Side-chain changes in a minibinder against a Solanoideae peptidase A2 domain-containing protein

Target sequence: MVDFPREVDTPHVQLDIYSSKWDKSVQVIALMDTGAASTILNAAVIPDDKWISHFQNSSTPSKEILTTKLITKHPFVIKFFPGLQFRTKLLGSAVPGRDLIIGFDIYTKLMDRLERE

Starting binder sequence: NKKKEKKGKKIVKRAFKYFDRLIERVSKDPSKRWKLLTRQPSVMNSISKKLKELGLDDLLEKFLSKGTKKFIKLLKKIFENQ

Co-folded model of the target and the binder:
């Protein structure tokens, strides 16, 4: 994929992911999608040895069920910018055309942080 | 040094005005909300680097805290208009 869609129908944000601050980070374009129940990383984004088998069903905005078959062995950091990051294991799937889908699980954490203030 | 601190405070004041305008523009023009969402992380990265270069650690911490809140408010505004 050479370009990401530039038409405005969903929010996109560039961010970094990494397994520890000593590892090389990977820059991804994340789709912010509160209609997705779970956050899902495209399995091709990180090396195969970072994944383990894990089956989980997730609802999607189209109300179809997405079955993911992978989860990261260790938590990854999702870093939006200095001062805003989350550390969590990431579900993995083959999601052509997308690097990362940030779902309602991360959105909820963002809203909790705003209120916890 | 007092000169560096004054420069850093001016940069931070401009950034917060810009972030407030992003939130306003999302309300007024829904077709541009995706572009507006991407602008704040770029500014957070750029200004964080500048404040670190100036050695202004206290101001950097305040900038990151308040800037993060403004970003989360921008996100909330974007999704509330859906």
């Amino acid at each position: 994929m050479v370009d990401f869609p530039r038409e405005v129908d969903t929010p996109h944000v560039q961010l970094d992911i990494y397994s520890s601050k000593w590892d090389k980070s990977v820059q991804v374009i994340a789709l912010m999608d509160t209609g997705a129940a779970s956050t899902i990383l495209n399995a091709a984004v990180i090396p195969d040895d970072k994944w383990i088998s894990h089956f989980q069903n997730s609802s999607t905005p189209s109300k179809e069920i997405l079955t993911t078959k992978l989860i990261t062995k260790h938590p990854f950091v999702i870093k939006f910018f200095p001062g805003l990051q989350f550390r969590t294991k990431l579900l993995g799937s083959a999601v052509p055309g997308r690097d990362l889908i940030i779902g309602f699980d991360i959105y909820t954490k963002l809203m909790d942080r705003l209120e916890r203030e | 040094n007092k000169k560096k601190e004054k420069k850093g405070k001016k940069i931070v004041k401009r950034a917060f005005k810009y972030f407030d305008r992003l939130i306003e523009r999302v309300s007024k023009d829904p077709s541009k909300r995706w572009k507006l969402l991407t602008r704040q992380p770029s500014v957070m990265n750029s200004i964080s680097k500048k404040l670190k270069e100036l050695g202004l650690d206290d101001l950097l911490e305040k900038f990151l805290s308040k800037g993060t809140k403004k970003f989360i408010k921008l996100l909330k505004k974007i999704f509330e208009n859906q």

The target, a peptidase A2 domain-containing protein from Solanoideae, offered the 82-residue binder a largely hydrophobic site. The binder's second helix lay along target Asp9 to His12 and reached Phe81 and Pro82. Its third helix covered target Met32, Thr34, Phe80 to Leu84, and a helical face running from Tyr107 to Leu114. All structures and outcomes were computed rather than measured, so every effect on binding is a prediction. Each step changed the baseline, the best design up to that point.

Following Ser31→Asn, Met44→His and Phe79→Leu in step 1, the binder was predicted to bind far more weakly. In the baseline, loop residue 31 had no steady contact, Met44 lay against target Phe81, and Phe79 met target Pro11, Met32, Thr34 and Tyr107. The variant had no reliable placement on the target, so the loss could not be traced to any one change.

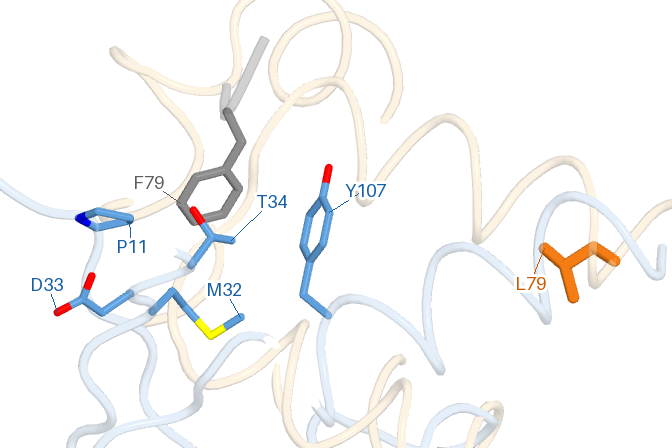
Phe79→Leu overlaid on the baseline pose near target Pro11, Met32, Thr34 and Tyr107, with the old side chain gray, the new one orange and target residues blue. These views use one predicted model apiece and draw its polar contacts as dashes; a bond that most other predictions lack is treated as absent in the text.

With Met44→Val alone in step 2, the modeled complex was far less stable. Valine still touched target Phe81, while binder Trp34 lost contact with target Thr10. The contacts did not explain so large a drop, although a short, branched side chain may fit against the ring less well than flexible methionine.

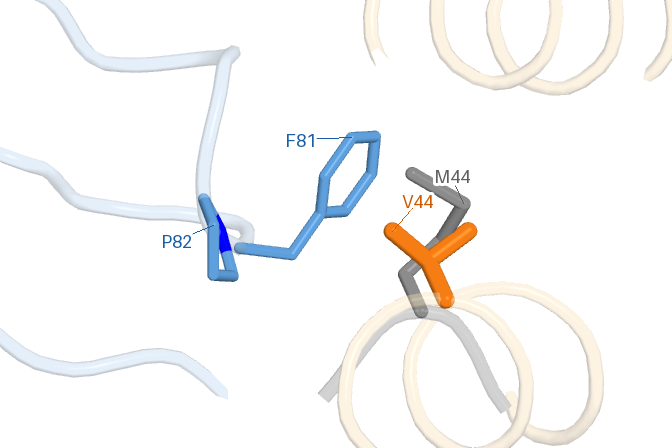
Met44→Val beside target Phe81 and Pro82.

When step 3 introduced Leu64→Met, Lys69→Ala and Ile72→Leu, predicted affinity decreased. In the third helix, residue 64 kept target Pro82 and residue 72 kept target Leu110, Arg113 and Leu114. Ala69 still touched target Glu117 but no longer reached Leu114. Removing lysine's long chain and its charge near that glutamate may have outweighed the new packing of binder Leu75 on target Tyr107, Leu110 and Met111.

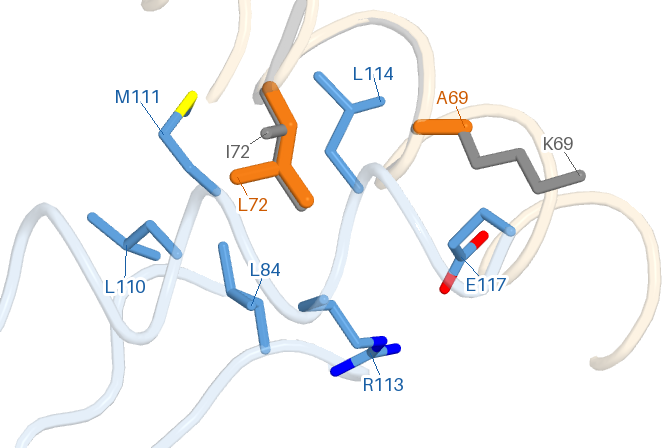
Ile72→Leu and Lys69→Ala near target Leu110, Arg113, Leu114 and Glu117.

The step 4 variant, Ser31→Phe, Lys69→Leu and Phe71→Tyr, showed a large loss in computed affinity. No dependable binding arrangement emerged. Phe71 had nestled among target Phe80, Phe81 and Leu84, where an added hydroxyl might be poorly accommodated, but the other changes could also have been responsible.

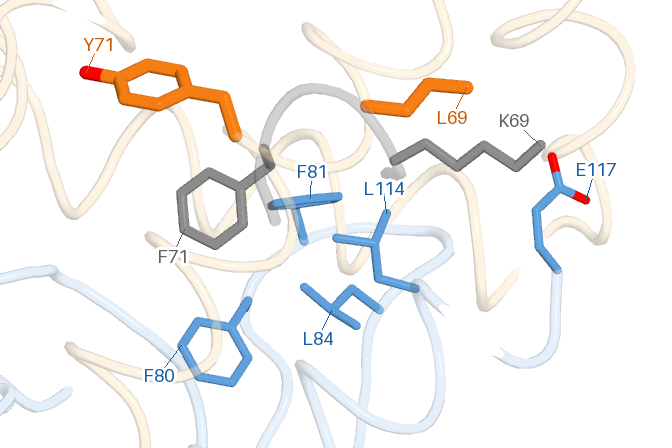
Phe71→Tyr and Lys69→Leu overlaid on the baseline pose near target Phe80, Phe81, Leu84, Leu114 and Glu117.

Step 5 combined Leu37→Gln, Asn45→Asp and Lys73→Ile, and predicted affinity was greatly lowered relative to the baseline. The binder shifted on the target. Leu37 had rested on target Pro11, whereas polar Gln37 only grazed His12 and Gln14. Asp45 settled against target Pro82, where asparagine had made slight contact, and residue 73 stayed on target Leu114. New contacts elsewhere apparently did not offset the disturbance, which also separated binder Trp34 from target Thr10 and binder Leu75 from target Met32.

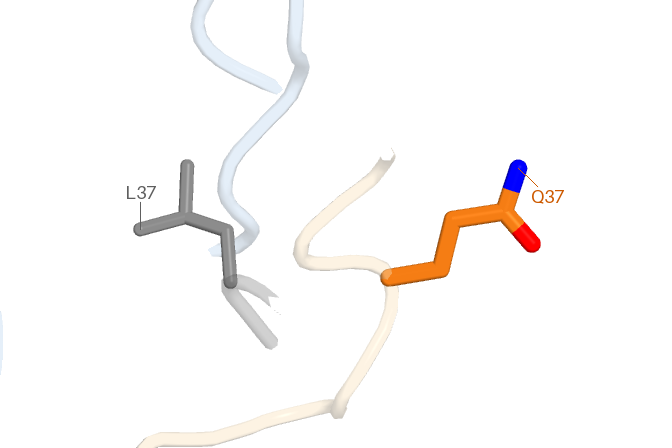
Leu37→Gln, with the baseline binder overlaid on the variant's pose.

After Asn45→Ile, Ser48→Phe and Lys76→Met in step 6, modeled binding was far weaker. Asn45 had brushed target Phe80 to Pro82, Ser48 had touched Pro82, and Lys76 had lain on target Met111. Crowding by phenylalanine at a small residue's position was plausible, but the variant's placement was too uncertain to tell.

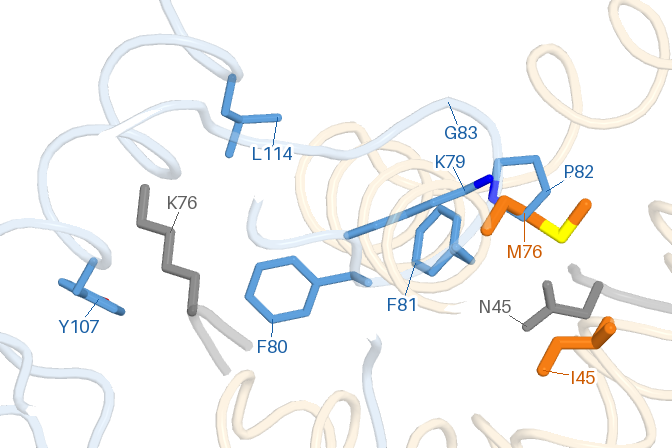
Lys76→Met and Asn45→Ile overlaid on the baseline pose near target Phe80 to Gly83, Tyr107 and Leu114.

Once the binder acquired Ser48→Gly in step 7, the complex was expected to be less stable. Serine's contact with target Pro82 disappeared. Glycine has no side chain and tends to destabilize helices, and either property could have contributed.

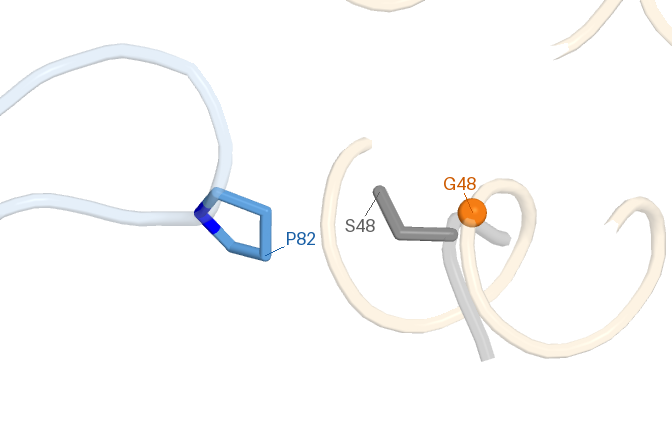
Ser48→Gly beside target Pro82.

With Pro41→Arg in step 8, predicted affinity increased. Proline, in the second helix, had touched only target Phe81. Arginine packed against target Gln14, Phe80 and Phe81, hydrogen-bonded to the backbone of Gln14 and Phe80, and formed a salt bridge with Asp16. Its long chain and charged tip seemed suited to this mixed surface, and removing proline may also have eased the helix. The backbone of binder Arg33 and Trp34 gained hydrogen bonds to target Asp9, although binder Leu37 and Phe79 left target Pro11. This variant became the baseline.

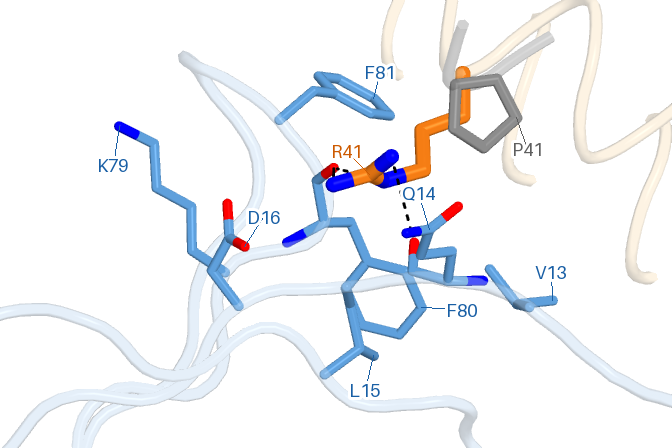
Pro41→Arg near target Gln14, Asp16, Phe80 and Phe81.

Step 9, comprising Trp34→Tyr, Thr68→Trp and Lys76→Ile, brought a large predicted loss in affinity. In the baseline, Trp34 spanned target Asp9 to Pro11, Val13 and Met32, Thr68 sat against target Phe81 and Leu84, and Lys76 met target Met111. The variant could not be positioned with confidence, leaving a smaller ring at 34 and crowding at 68 as untested explanations.

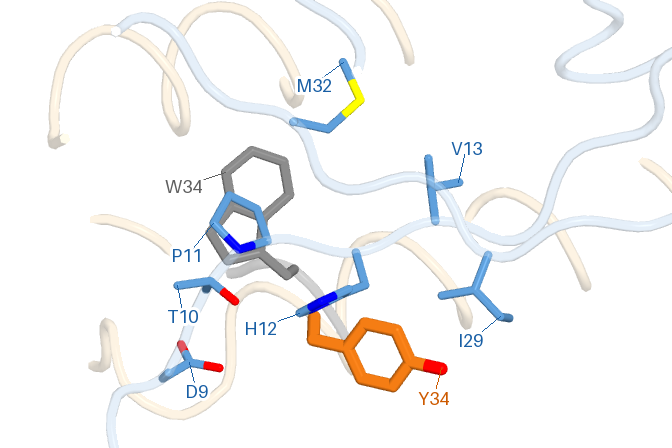
Trp34→Tyr near target Asp9 to Val13 and Met32.

Step 10 made the single change Phe79→Ile, and computed affinity was neither appreciably raised nor lowered. Isoleucine kept target Thr34 and Tyr107 but lost Met32, suggesting that this end of the third helix did not require an aromatic ring. The baseline was retained.

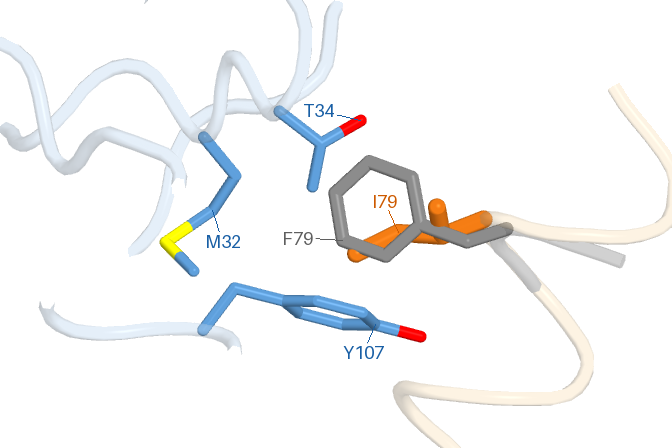
Phe79→Ile near target Met32, Thr34 and Tyr107.

Following Lys32→Tyr, Trp34→Tyr and Lys76→Tyr in step 11, the binder was expected to bind far more weakly. Binder residue 32 lost its faint contact with target Asp9. Tyr34 met target Val8, Pro11 and His12, giving up tryptophan's reach to Val13 and Met32, and the backbone hydrogen bonds from binder residues 33 to 35 to Asp9 vanished. Tyr76 added packing on target Tyr107 and Leu114 and a hydrogen bond to the Met111 backbone, evidently without compensating. Both variants carrying Tyr34 had fared poorly, implicating the loss of tryptophan without isolating it.

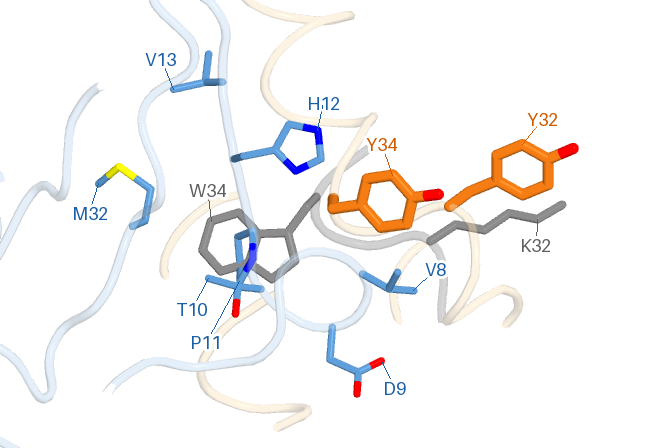
Trp34→Tyr and Lys32→Tyr near target Val8 to Val13 and Met32.

Given Arg41→Thr, Asn45→Gln and Leu75→Phe in step 12, the modeled complex was much less stable. Thr41 touched only target Val13, with no salt bridge. Gln45, replacing an asparagine packed on target Phe81, took over the hydrogen bonds to the Gln14 and Phe80 backbone. Phe75 met target Tyr107 and Leu110 in place of Met32. The binder moved, and its residues 33 and 34 lost their bonds to target Asp9, suggesting that glutamine could not substitute for arginine's whole role.

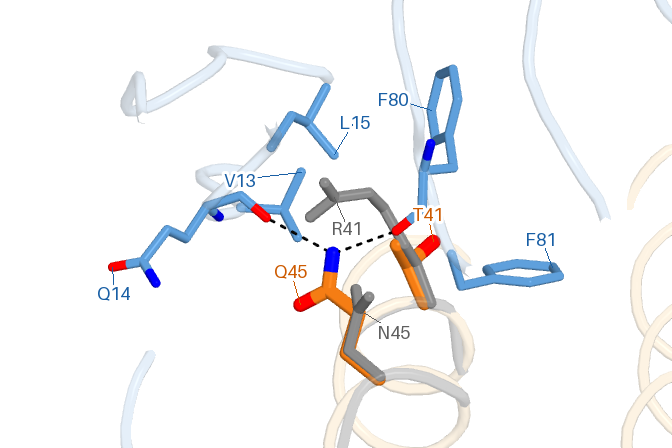
Arg41→Thr and Asn45→Gln near target Val13, Gln14, Phe80 and Phe81, with the baseline binder overlaid on the variant's pose.

When step 13 introduced Thr38→Asn, Ile72→Leu and Phe79→Ile, predicted affinity rose. Threonine had only skimmed target His12 and Val13, whereas the asparagine hydrogen-bonded to the backbone of His12 and Gln14, as an amide can along an exposed strand edge. Leu72 kept isoleucine's partners, target Leu84, Leu110, Arg113 and Leu114. Both Ile79 and binder Leu75 lost target Met32. Since Phe79→Ile alone had been neutral, Asn38 was a plausible contributor, though its effect was not separated from that of Leu72. All three changes entered the baseline.

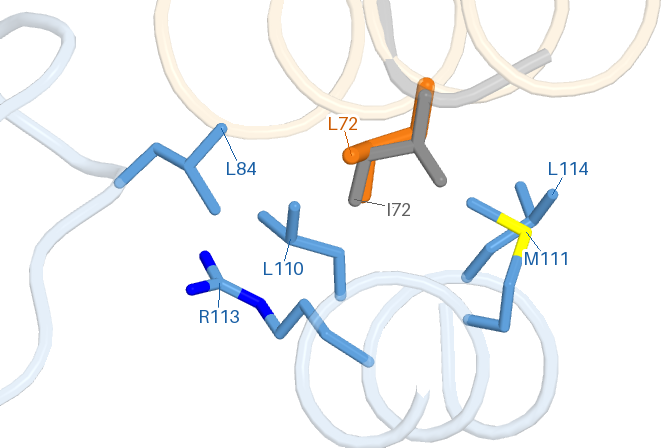
Ile72→Leu near target Leu84, Leu110, Arg113 and Leu114.

The step 14 variant, Phe71→Asp, Ile79→Val and Glu80→Gln, showed a large loss in modeled affinity. Asp71 kept target Phe81 but lost Phe80 and Leu84, Val79 kept only target Tyr107, and binder residue 80 remained without steady contact. Binder Asn38 and Arg41 also lost part of their hold on the target. Placing a charge in the hydrophobic cluster at 71 was the likeliest cause, although it was not tested alone.

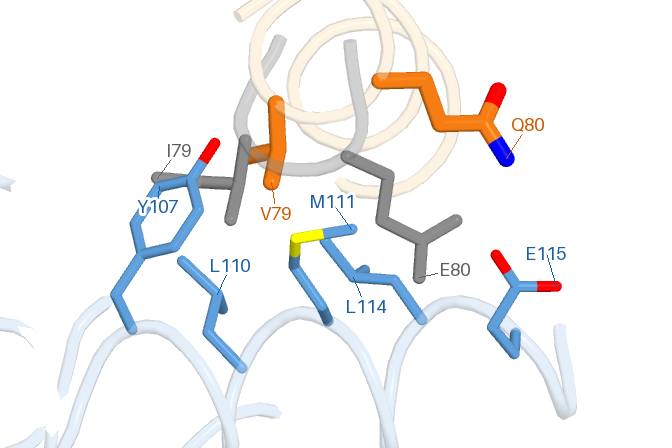
Ile79→Val and Glu80→Gln near target Tyr107, Met111 and Leu114, with the baseline binder overlaid on the variant's pose.

Step 15 introduced Lys73→Met, which left predicted affinity about level with the baseline. Both side chains lay against target Leu114, so the contact apparently did not depend on lysine's charge. The change was not kept.

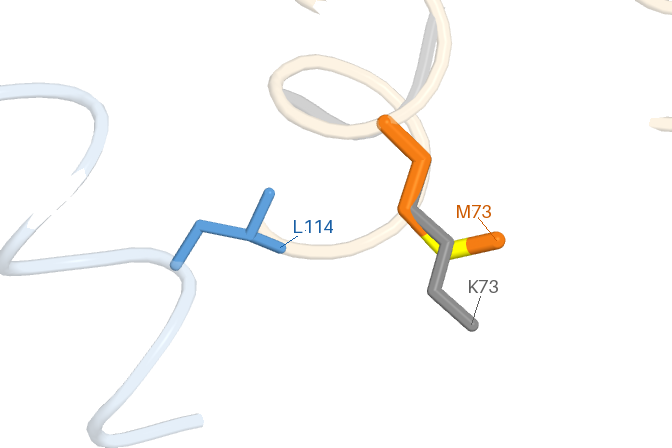
Lys73→Met beside target Leu114.

Following Ser48→Asp, Lys73→Glu and Glu80→Asp in step 16, the binder was predicted to bind about as strongly as before. Asp48 kept target Pro82, Glu73 kept target Leu114, and the previously free binder residue 80 just reached target Tyr107. Binder Lys69 lost its packing on target Glu117. These positions seemed to tolerate acidic residues, at least together, and the baseline stood.

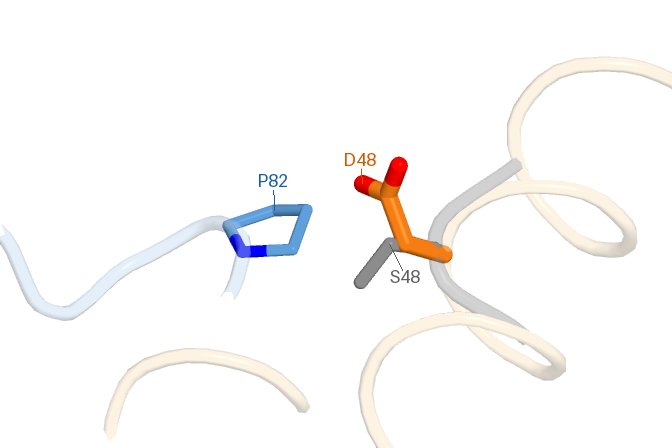
Ser48→Asp beside target Pro82.

The best design came from step 13 and carried Thr38→Asn, Pro41→Arg, Ile72→Leu and Phe79→Ile. It was predicted to bind more strongly than the starting binder, with a confidently modeled interface.

Final binder sequence: NKKKEKKGKKIVKRAFKYFDRLIERVSKDPSKRWKLLNRQRSVMNSISKKLKELGLDDLLEKFLSKGTKKFLKLLKKIIENQ

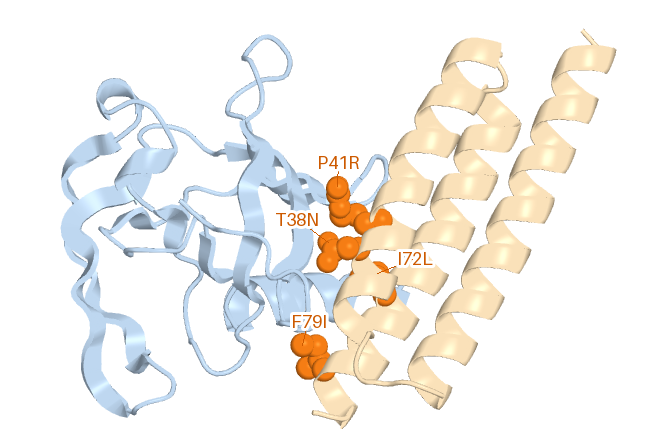
The final complex, with the target pale blue, the binder pale orange and side chains differing from the start as orange spheres.

Overall, the predictions favored a binder that combined hydrophobic packing with hydrogen bonds to the target's backbone. Arg41 had the clearest support, bridging target Gln14 and Phe80 while lying against Phe81, although its Asp16 salt bridge was absent from the final model. Asn38 added an amide along target His12 and Gln14, and the broad ring of Trp34 covered target Asp9 to Pro11, Val13 and Met32. The models also favored Met44 on target Phe81, a side chain such as serine at 48 against Pro82, Phe71 in the target's Phe80, Phe81 and Leu84 cluster, and an aliphatic residue at 72 against target Leu110 and Leu114. Position 79 accepted phenylalanine or isoleucine, and position 73 tolerated either charge or none. The predictions directly disfavored valine at 44 and glycine at 48. On weaker evidence from combined changes, they argued against replacing Trp34, shortening Arg41 or Lys69, adding polarity at 71, and placing bulky rings at 48 or 68.